# Substitutions in a nanobody against NAD(P)H-dependent oxidoreductase subunit E

The target is NAD(P)H-dependent oxidoreductase subunit E from *Brevundimonas* sp., possibly a single domain of it.

Target sequence: MGRKDRPIERPGVQADPIYAAAVDRLKATLGIDRGMLLPWLHAVQAEFGYIDDRIVPVVADALNLSRADVHGVVTFYHDFRRQPA

Starting nanobody, numbered sequentially along the chain: QVQLVESGGGLVQAGGSLRLSCAASERISSFSVMGWFRQAPGKEREFVAAILIKFGITDYADSVKGRFTISRDNNKNTISLQMNSLKPEDTAVYYCAAKTDTEHVRDPRYYDHWGQGTQVTVSS

Backbone model:
């Protein structure tokens, strides 16, 4: 009965296929240089209407930044929405 | 006790330039955001510019975009404000400020540390 296992403890990083797919497209279109963080975040907001906290770990992992780094940029820049309209 | 000290203010003719500096008593990397505000006589303190220290990402009030540039120098432990194409309406006391989070960057009520201010006067 429940013994499976694959440990997927960080749900925002591993779990949501919509965010994983979006990040894969951004890797292909914008590249993975950490200097592309702002373009990445604008593209996320254009696609989803806001920056969901759950995509932050996935973006951070893709760009080799910490979650705090990405979160700080999202909250600093007044153009980003963190909630749906 | 964090101390911020502004310098570089003065009198300049319209169209001229000034560069303000703000020296911090501790490493500026200990803050998340630093910025500049200004206050003219009889007016409220207003946002001028801010910089997200770690990434060098900047934000400007519409009235100064294209004329003012905020920058940081981690080695000298300072931020600066290059002010070009100065206008008489830029006359004010300019304040350096710092905070440890990234929320409410344009609101002076959310800054934890302030300098004493430096006067900038632009004559017509």
């Amino acid at each position: 009965m429940g013994r499976k296992d694959r440990p997927i403890e960080r749900p925002g990083v591993q779990a949501d296929p919509i965010y994983a797919a979006a990040v894969d497209r951004l890797k292909a279109t914008l590249g993975i240089d950490r200097g592309m963080l702002l373009p990445w975040l604008h593209a996320v907001q254009a696609e989803f209407g806001y920056i969901d906290d759950r995509i932050v770990p996935v973006v951070a992992d893709a760009l080799n930044l910490s979650r705090a780094d990405v979160h700080g940029v999202v909250t600093f820049y007044h153009d980003f929405r963190r909630q749906p309209a | 006790q964090v101390q911020l000290v502004e310098s570089g203010g003065g009198l300049v003719q319209a169209g001229g330039s000034l560069r303000l500096s703000c020296a911090a008593s501790e490493r500026i990397s200990s803050f998340s955001v630093m910025g500049w505000f200004r206050q003219a006589p009889g007016k409220e303190r207003e946002f001028v510019a801010a910089i997200l220290i770690k990434f060098g990402i900047t934000d400007y009030a519409d009235s100064v975009k294209g004329r003012f540039t905020i920058s940081r120098d981690n080695n000298k432990n300072t931020i600066s404000l290059q002010m070009n194409s100065l206008k008489p309406e830029d006359t004010a006391v300019y304040y350096c400020a710092a905070k440890t989070d990234t929320e409410h960057v344009r609101d002076p009520r959310y800054y934890d540390h302030w300098g004493q201010g430096t006067q900038v006067t632009v004559s017509s």

All structures and binding effects described here are computed, not measured, and may be mistaken.

## Trial 1: D59->P

The binder's D59, in CDR2, rests against target F76. Replacing it with proline is strongly disfavored by the calculation. No reliable binding pose emerges, perhaps because proline removes a polar side chain and constrains the backbone.

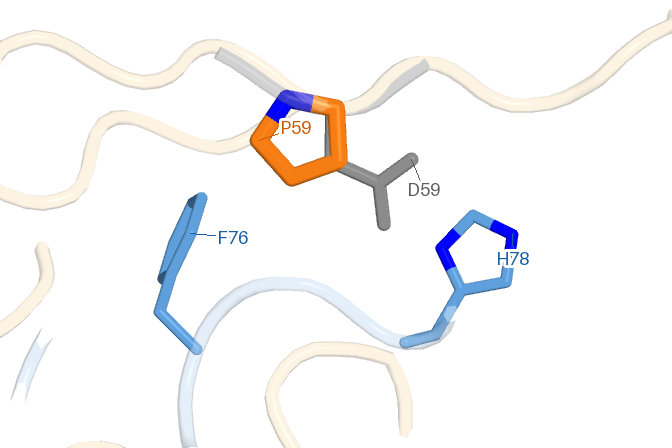
D59->P laid onto the earlier pose near target F76 and H78, with the old side chain gray, the new one orange and target residues blue. Here and below, any dashes link polar atoms that lie close in one sampled model; a bond that most other predictions lack is treated as absent in the text.

## Trial 2: T102->Q

In CDR3, T102 touches target G72 and F76 and hydrogen-bonds to T75 and the G72 backbone. The calculation strongly disfavors glutamine here. The complex cannot be modelled with confidence; the longer side chain may overshoot partners that threonine's hydroxyl reaches.

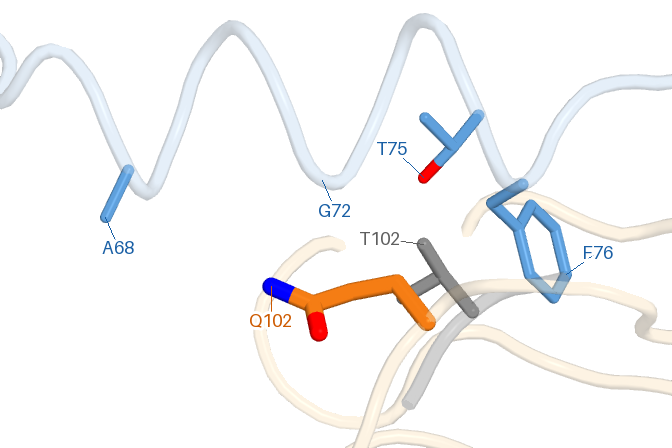
T102->Q near target G72, T75 and F76.

## Trial 3: I57->Y

I57 of CDR2 lies against target L38, V73, F76 and Y77. Tyrosine is favored, and this variant becomes the running best. Y57 keeps all of these contacts except F76, while the backbone of neighboring T58 gains a hydrogen bond to target Y77. The ring probably suits this broad hydrophobic patch and may help position the backbone.

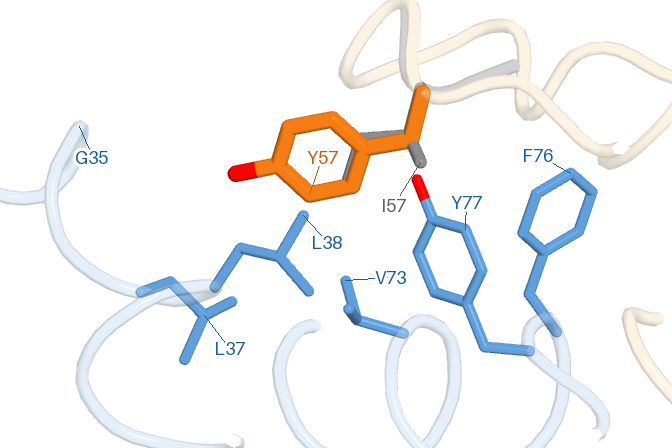
I57->Y among target L38, V73, F76 and Y77.

## Trial 4: V33->M

V33, in CDR1, also touches target F76. Methionine is heavily disfavored relative to the running best. No dependable pose is found, which may mean that there is little room for a longer side chain beside the target's ring.

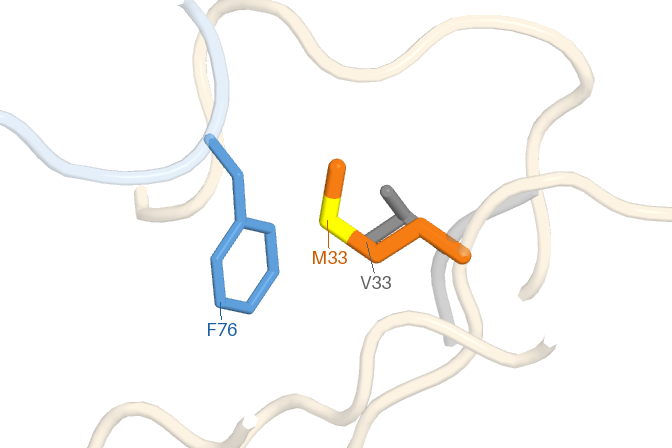
V33->M beside target F76.

## Trial 5: K54->R + D59->T

K54 of CDR2 packs against target D69 and forms a salt bridge with it, while D59 touches target F76. The calculation is essentially indifferent to the pair, and the running best stands. R54 retains the salt bridge without the packing, and T59 reaches target Y77 as well as F76. Both substitutions may be neutral, or their effects may cancel.

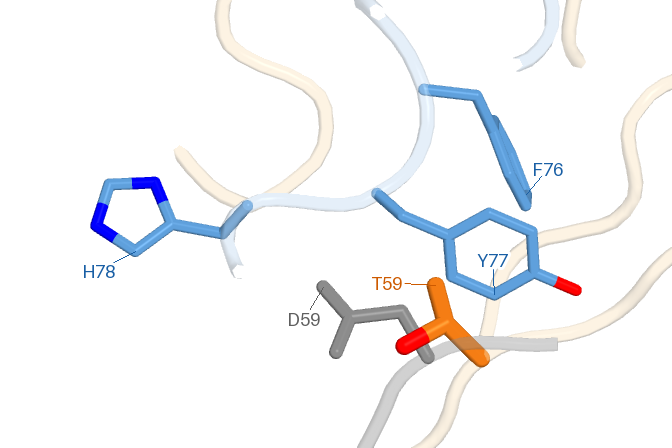
D59->T near target F76, Y77 and H78.

## Trial 6: D59->F

Phenylalanine replaces D59 where it meets target F76. The substitution is strongly disfavored and leaves the binder without a trustworthy pose. Aromatic rings can stack, but this site probably needs something smaller and more polar.

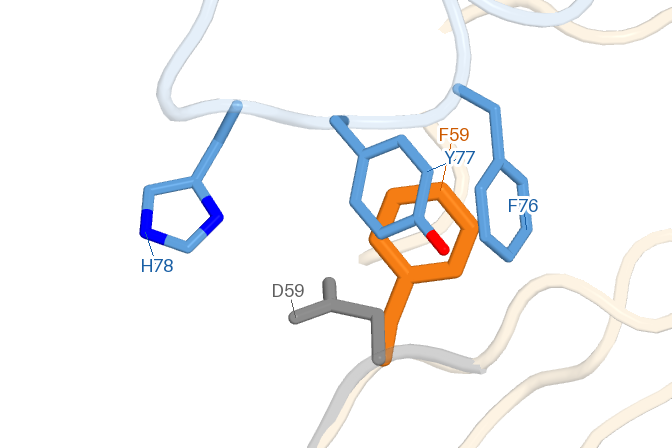
D59->F laid onto the earlier pose near target F76, Y77 and H78.

## Trial 7: F55->M

F55 in CDR2 contacts target L65, D69 and V73. The calculation favors methionine by a wide margin, giving a new running best. M55 keeps L65 and D69 but leaves V73; meanwhile, the binder's Y57 gains contact with target F76 and T102 loses it. A flexible hydrophobic chain may let the loop settle more closely than a rigid ring allows.

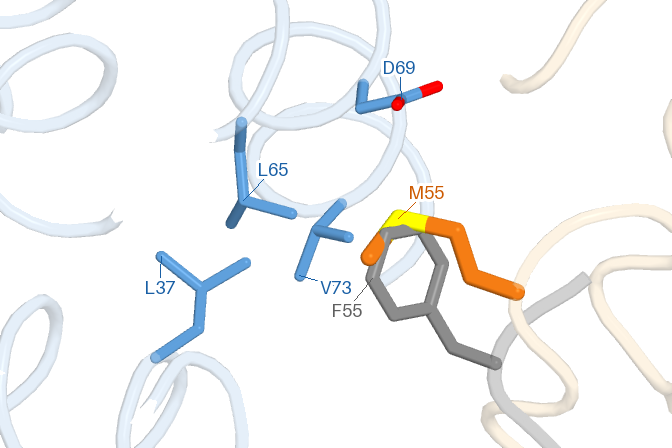
F55->M near target L65, D69 and V73.

## Trial 8: D59->T + V105->A

D59 now touches both target F76 and Y77, and V105 of CDR3 touches F76. Together the substitutions are favored, and both enter the running best. T59 and A105 preserve those contacts, and the binder's R106 gains a hydrogen bond to target H78. A smaller residue at 105 might let CDR3 approach, but neither substitution is tested alone, so the credit cannot be divided.

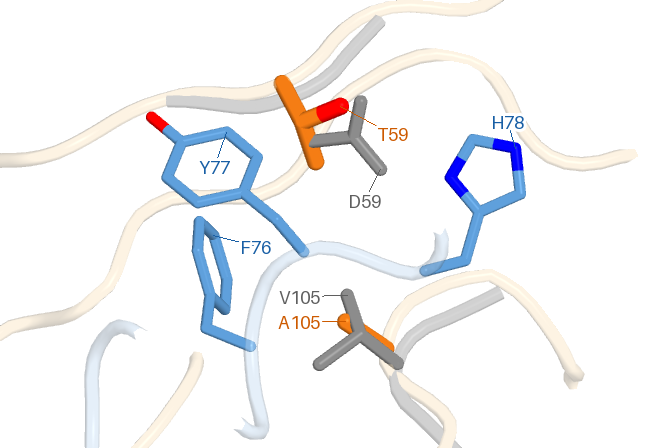
D59->T + V105->A near target F76, Y77 and H78.

## Trial 9: Y57->I

Y57, which spans target L38, V73, F76 and Y77, reverts to isoleucine. This is strongly disfavored by the calculation. I57 holds the first three contacts but loses Y77, consistent with tyrosine covering the patch more fully.

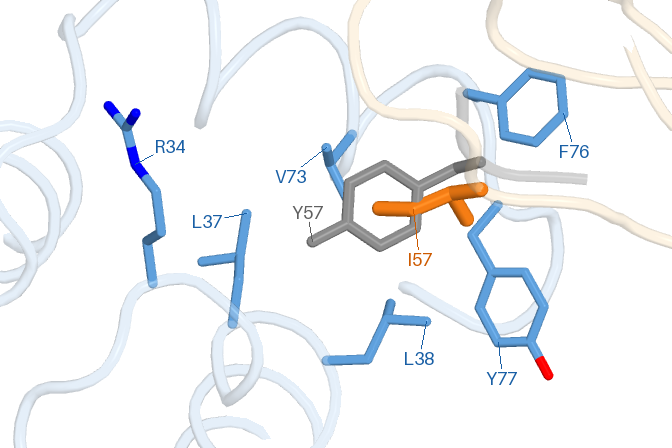
Y57->I among target L38, V73, F76 and Y77.

## Trial 10: T102->V

At this stage T102 lies against target G72 and hydrogen-bonds to T75. Valine, similar in shape, is disfavored. It touches both target residues but cannot make the hydrogen bond, and the binder's E103 loses its packing against T75. The hydroxyl therefore seems to matter.

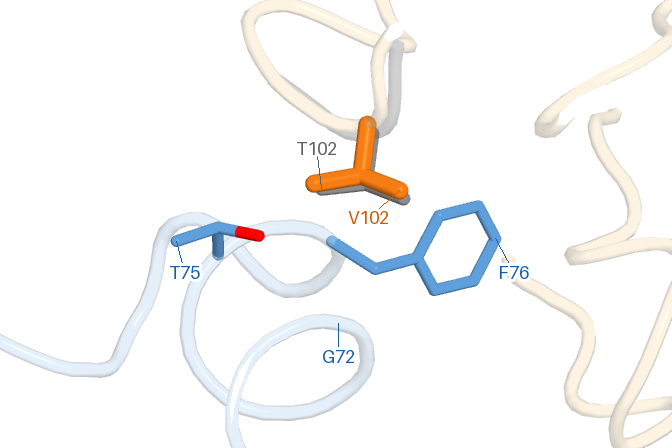
T102->V near target G72, T75 and F76.

## Trial 11: A50->G

The methyl group of A50, in CDR2, meets target F76. Removing it makes no appreciable difference to the calculation, so the running best keeps alanine. G50 only grazes F76, suggesting that this contact contributes little.

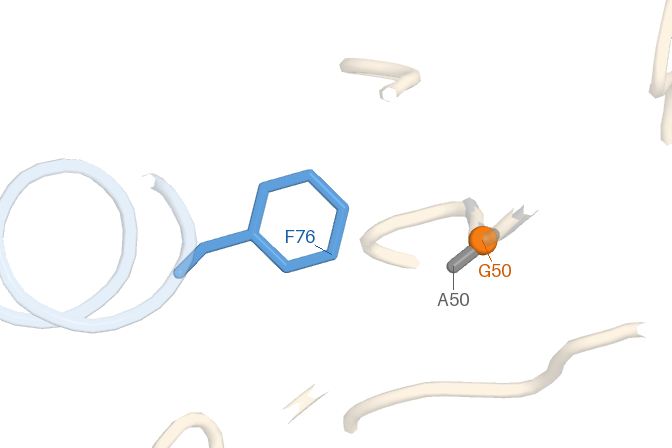
A50->G beside target F76.

## Trial 12: L52->Y + Y57->W

L52 of CDR2 sits against target V73 and F76, and Y57 covers these along with L38 and Y77. Enlarging both is strongly disfavored. No convincing pose results, possibly because the two rings crowd the same surface, although this trial alone cannot separate their effects.

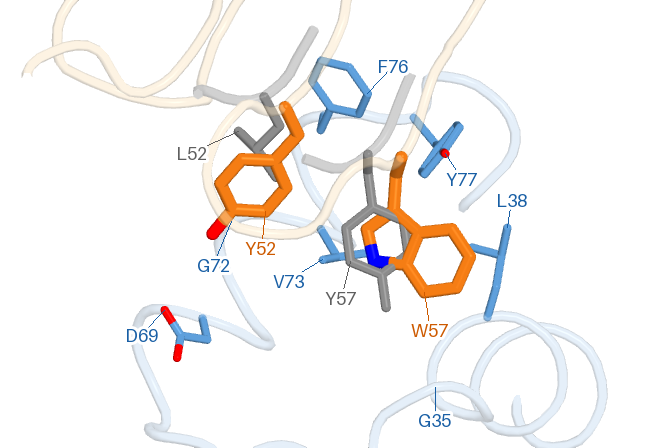
L52->Y + Y57->W near target L38, V73, F76 and Y77.

## Trial 13: M55->F

M55, in contact with target L65 and D69, returns to phenylalanine. The calculation disfavors the reversion. F55 regains target V73, but the binder's Y57 loses F76. This mirrors trial 7 and suggests that methionine helps by letting Y57 seat well.

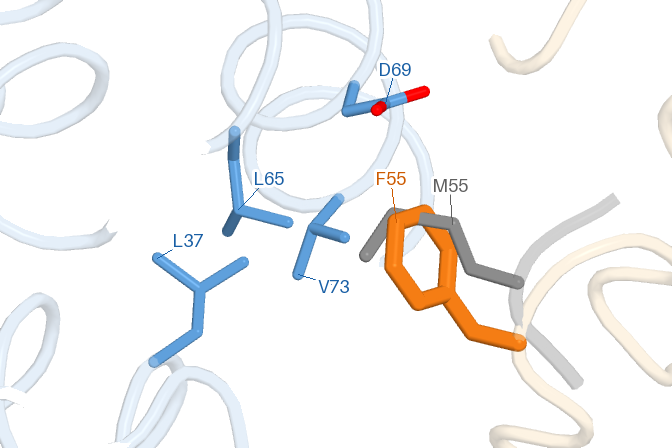
M55->F near target L65, D69 and V73.

## Trial 14: T58->Y + T102->N

T58 hydrogen-bonds through its backbone to target Y77, while T102 touches target G72 and hydrogen-bonds to T75. The combination is disfavored. Y58 keeps the backbone bond, whereas N102 stays against G72 without bonding to T75. That loss is a plausible cause, as with valine, but a cost from Y58 cannot be excluded.

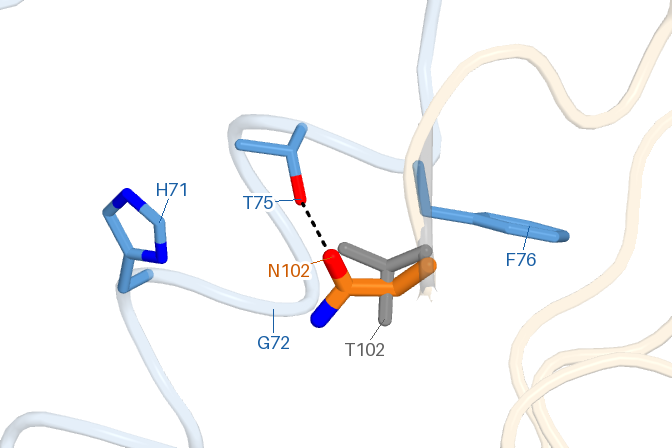
T102->N near target G72, T75 and F76.

## Trial 15: Y57->W

Tryptophan alone now replaces Y57 over target L38, V73, F76 and Y77. It is disfavored by the calculation, though less severely than the pair in trial 12. W57 picks up target L37 but loses F76, and the binder's M55 gains V73. The larger ring apparently fits the patch less well, and L52->Y probably added a penalty of its own in the earlier pair.

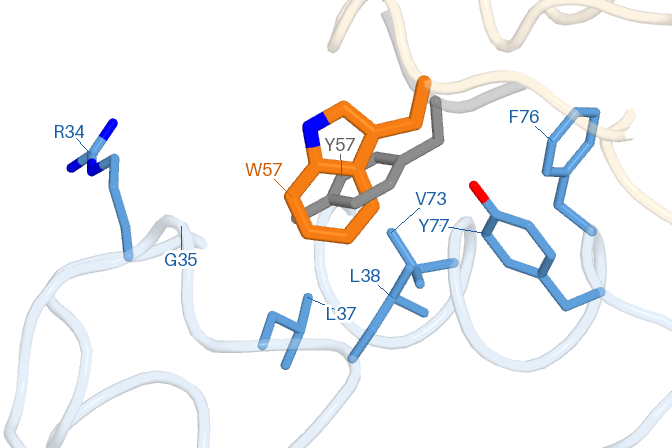
Y57->W among target L37, L38, V73, F76 and Y77.

## Trial 16: L52->D

L52 offers a hydrophobic side chain to target V73 and F76. Aspartate in its place is heavily disfavored. D52 keeps only F76, although the binder's T102 recovers its contact with F76 and its hydrogen bond to the G72 backbone. Placing a charge against this nonpolar surface likely costs more than those contacts return.

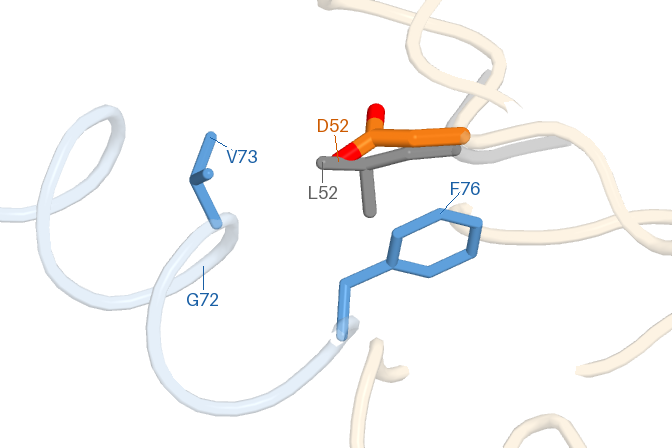
L52->D near target G72, V73 and F76.

## Trial 17: T59->V

T59 rests against target F76 and Y77. Exchanging its hydroxyl for a methyl group is disfavored. V59 touches the same residues, so the contacts do not explain the result, though a preference for a small polar side chain fits every variant tried here.

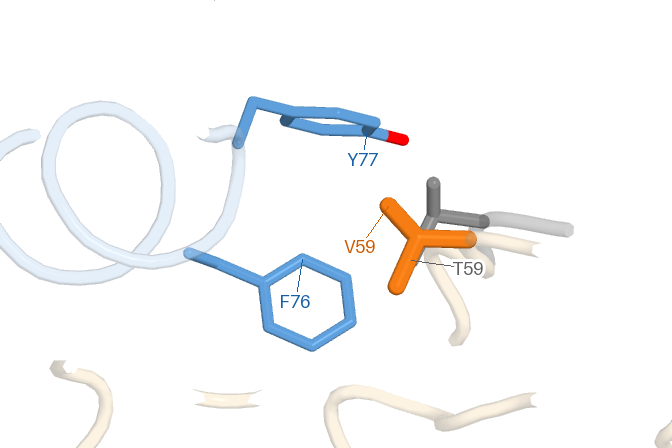
T59->V beside target F76 and Y77.

## The final design and what the target asks of a binder

The best design overall comes from trial 8 and carries F55->M + I57->Y + D59->T + V105->A. The calculation strongly favors it over the starting nanobody and models its interface with confidence.

Final sequence: QVQLVESGGGLVQAGGSLRLSCAASERISSFSVMGWFRQAPGKEREFVAAILIKMGYTTYADSVKGRFTISRDNNKNTISLQMNSLKPEDTAVYYCAAKTDTEHARDPRYYDHWGQGTQVTVSS

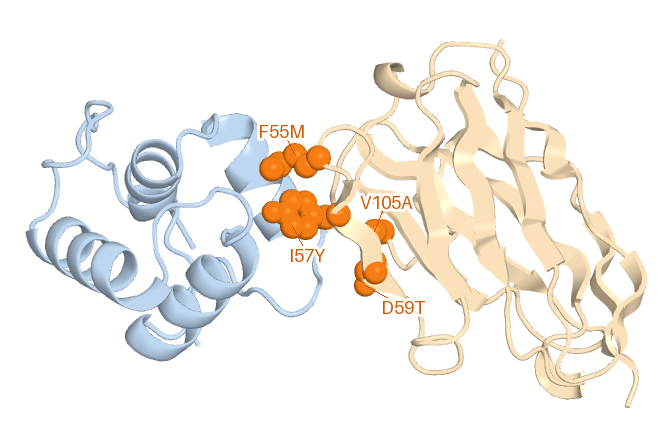
The final complex, with the target pale blue, the binder pale orange and side chains that differ from the start as orange spheres.

The predictions favor a binder that surrounds the target's helical F76 and covers the adjoining L38, V73 and Y77. CDR2 does most of this, with hydrophobic leucine at 52, flexible methionine at 55 toward target L65, and tyrosine at 57. Compact residues at binder positions 33, 50, 59 and 105 complete the enclosure of F76, with 59 preferably polar and 50 tolerating glycine.

Polar contacts frame this patch. The calculation prefers threonine at binder position 102, hydrogen-bonded to target T75. The model also retains salt bridges from binder K54 to target D69 and from E103 to R82, along with hydrogen bonds from the binder's T58 backbone to Y77 and from R106 to H78, although none of these is tested in isolation.

The predictions argue against extra bulk at 33, a negative charge or probably a large ring at 52, phenylalanine at 55, and isoleucine or tryptophan at 57. They also disfavor proline or hydrophobic residues at 59, and replacements at 102 that give up the hydrogen bond to target T75.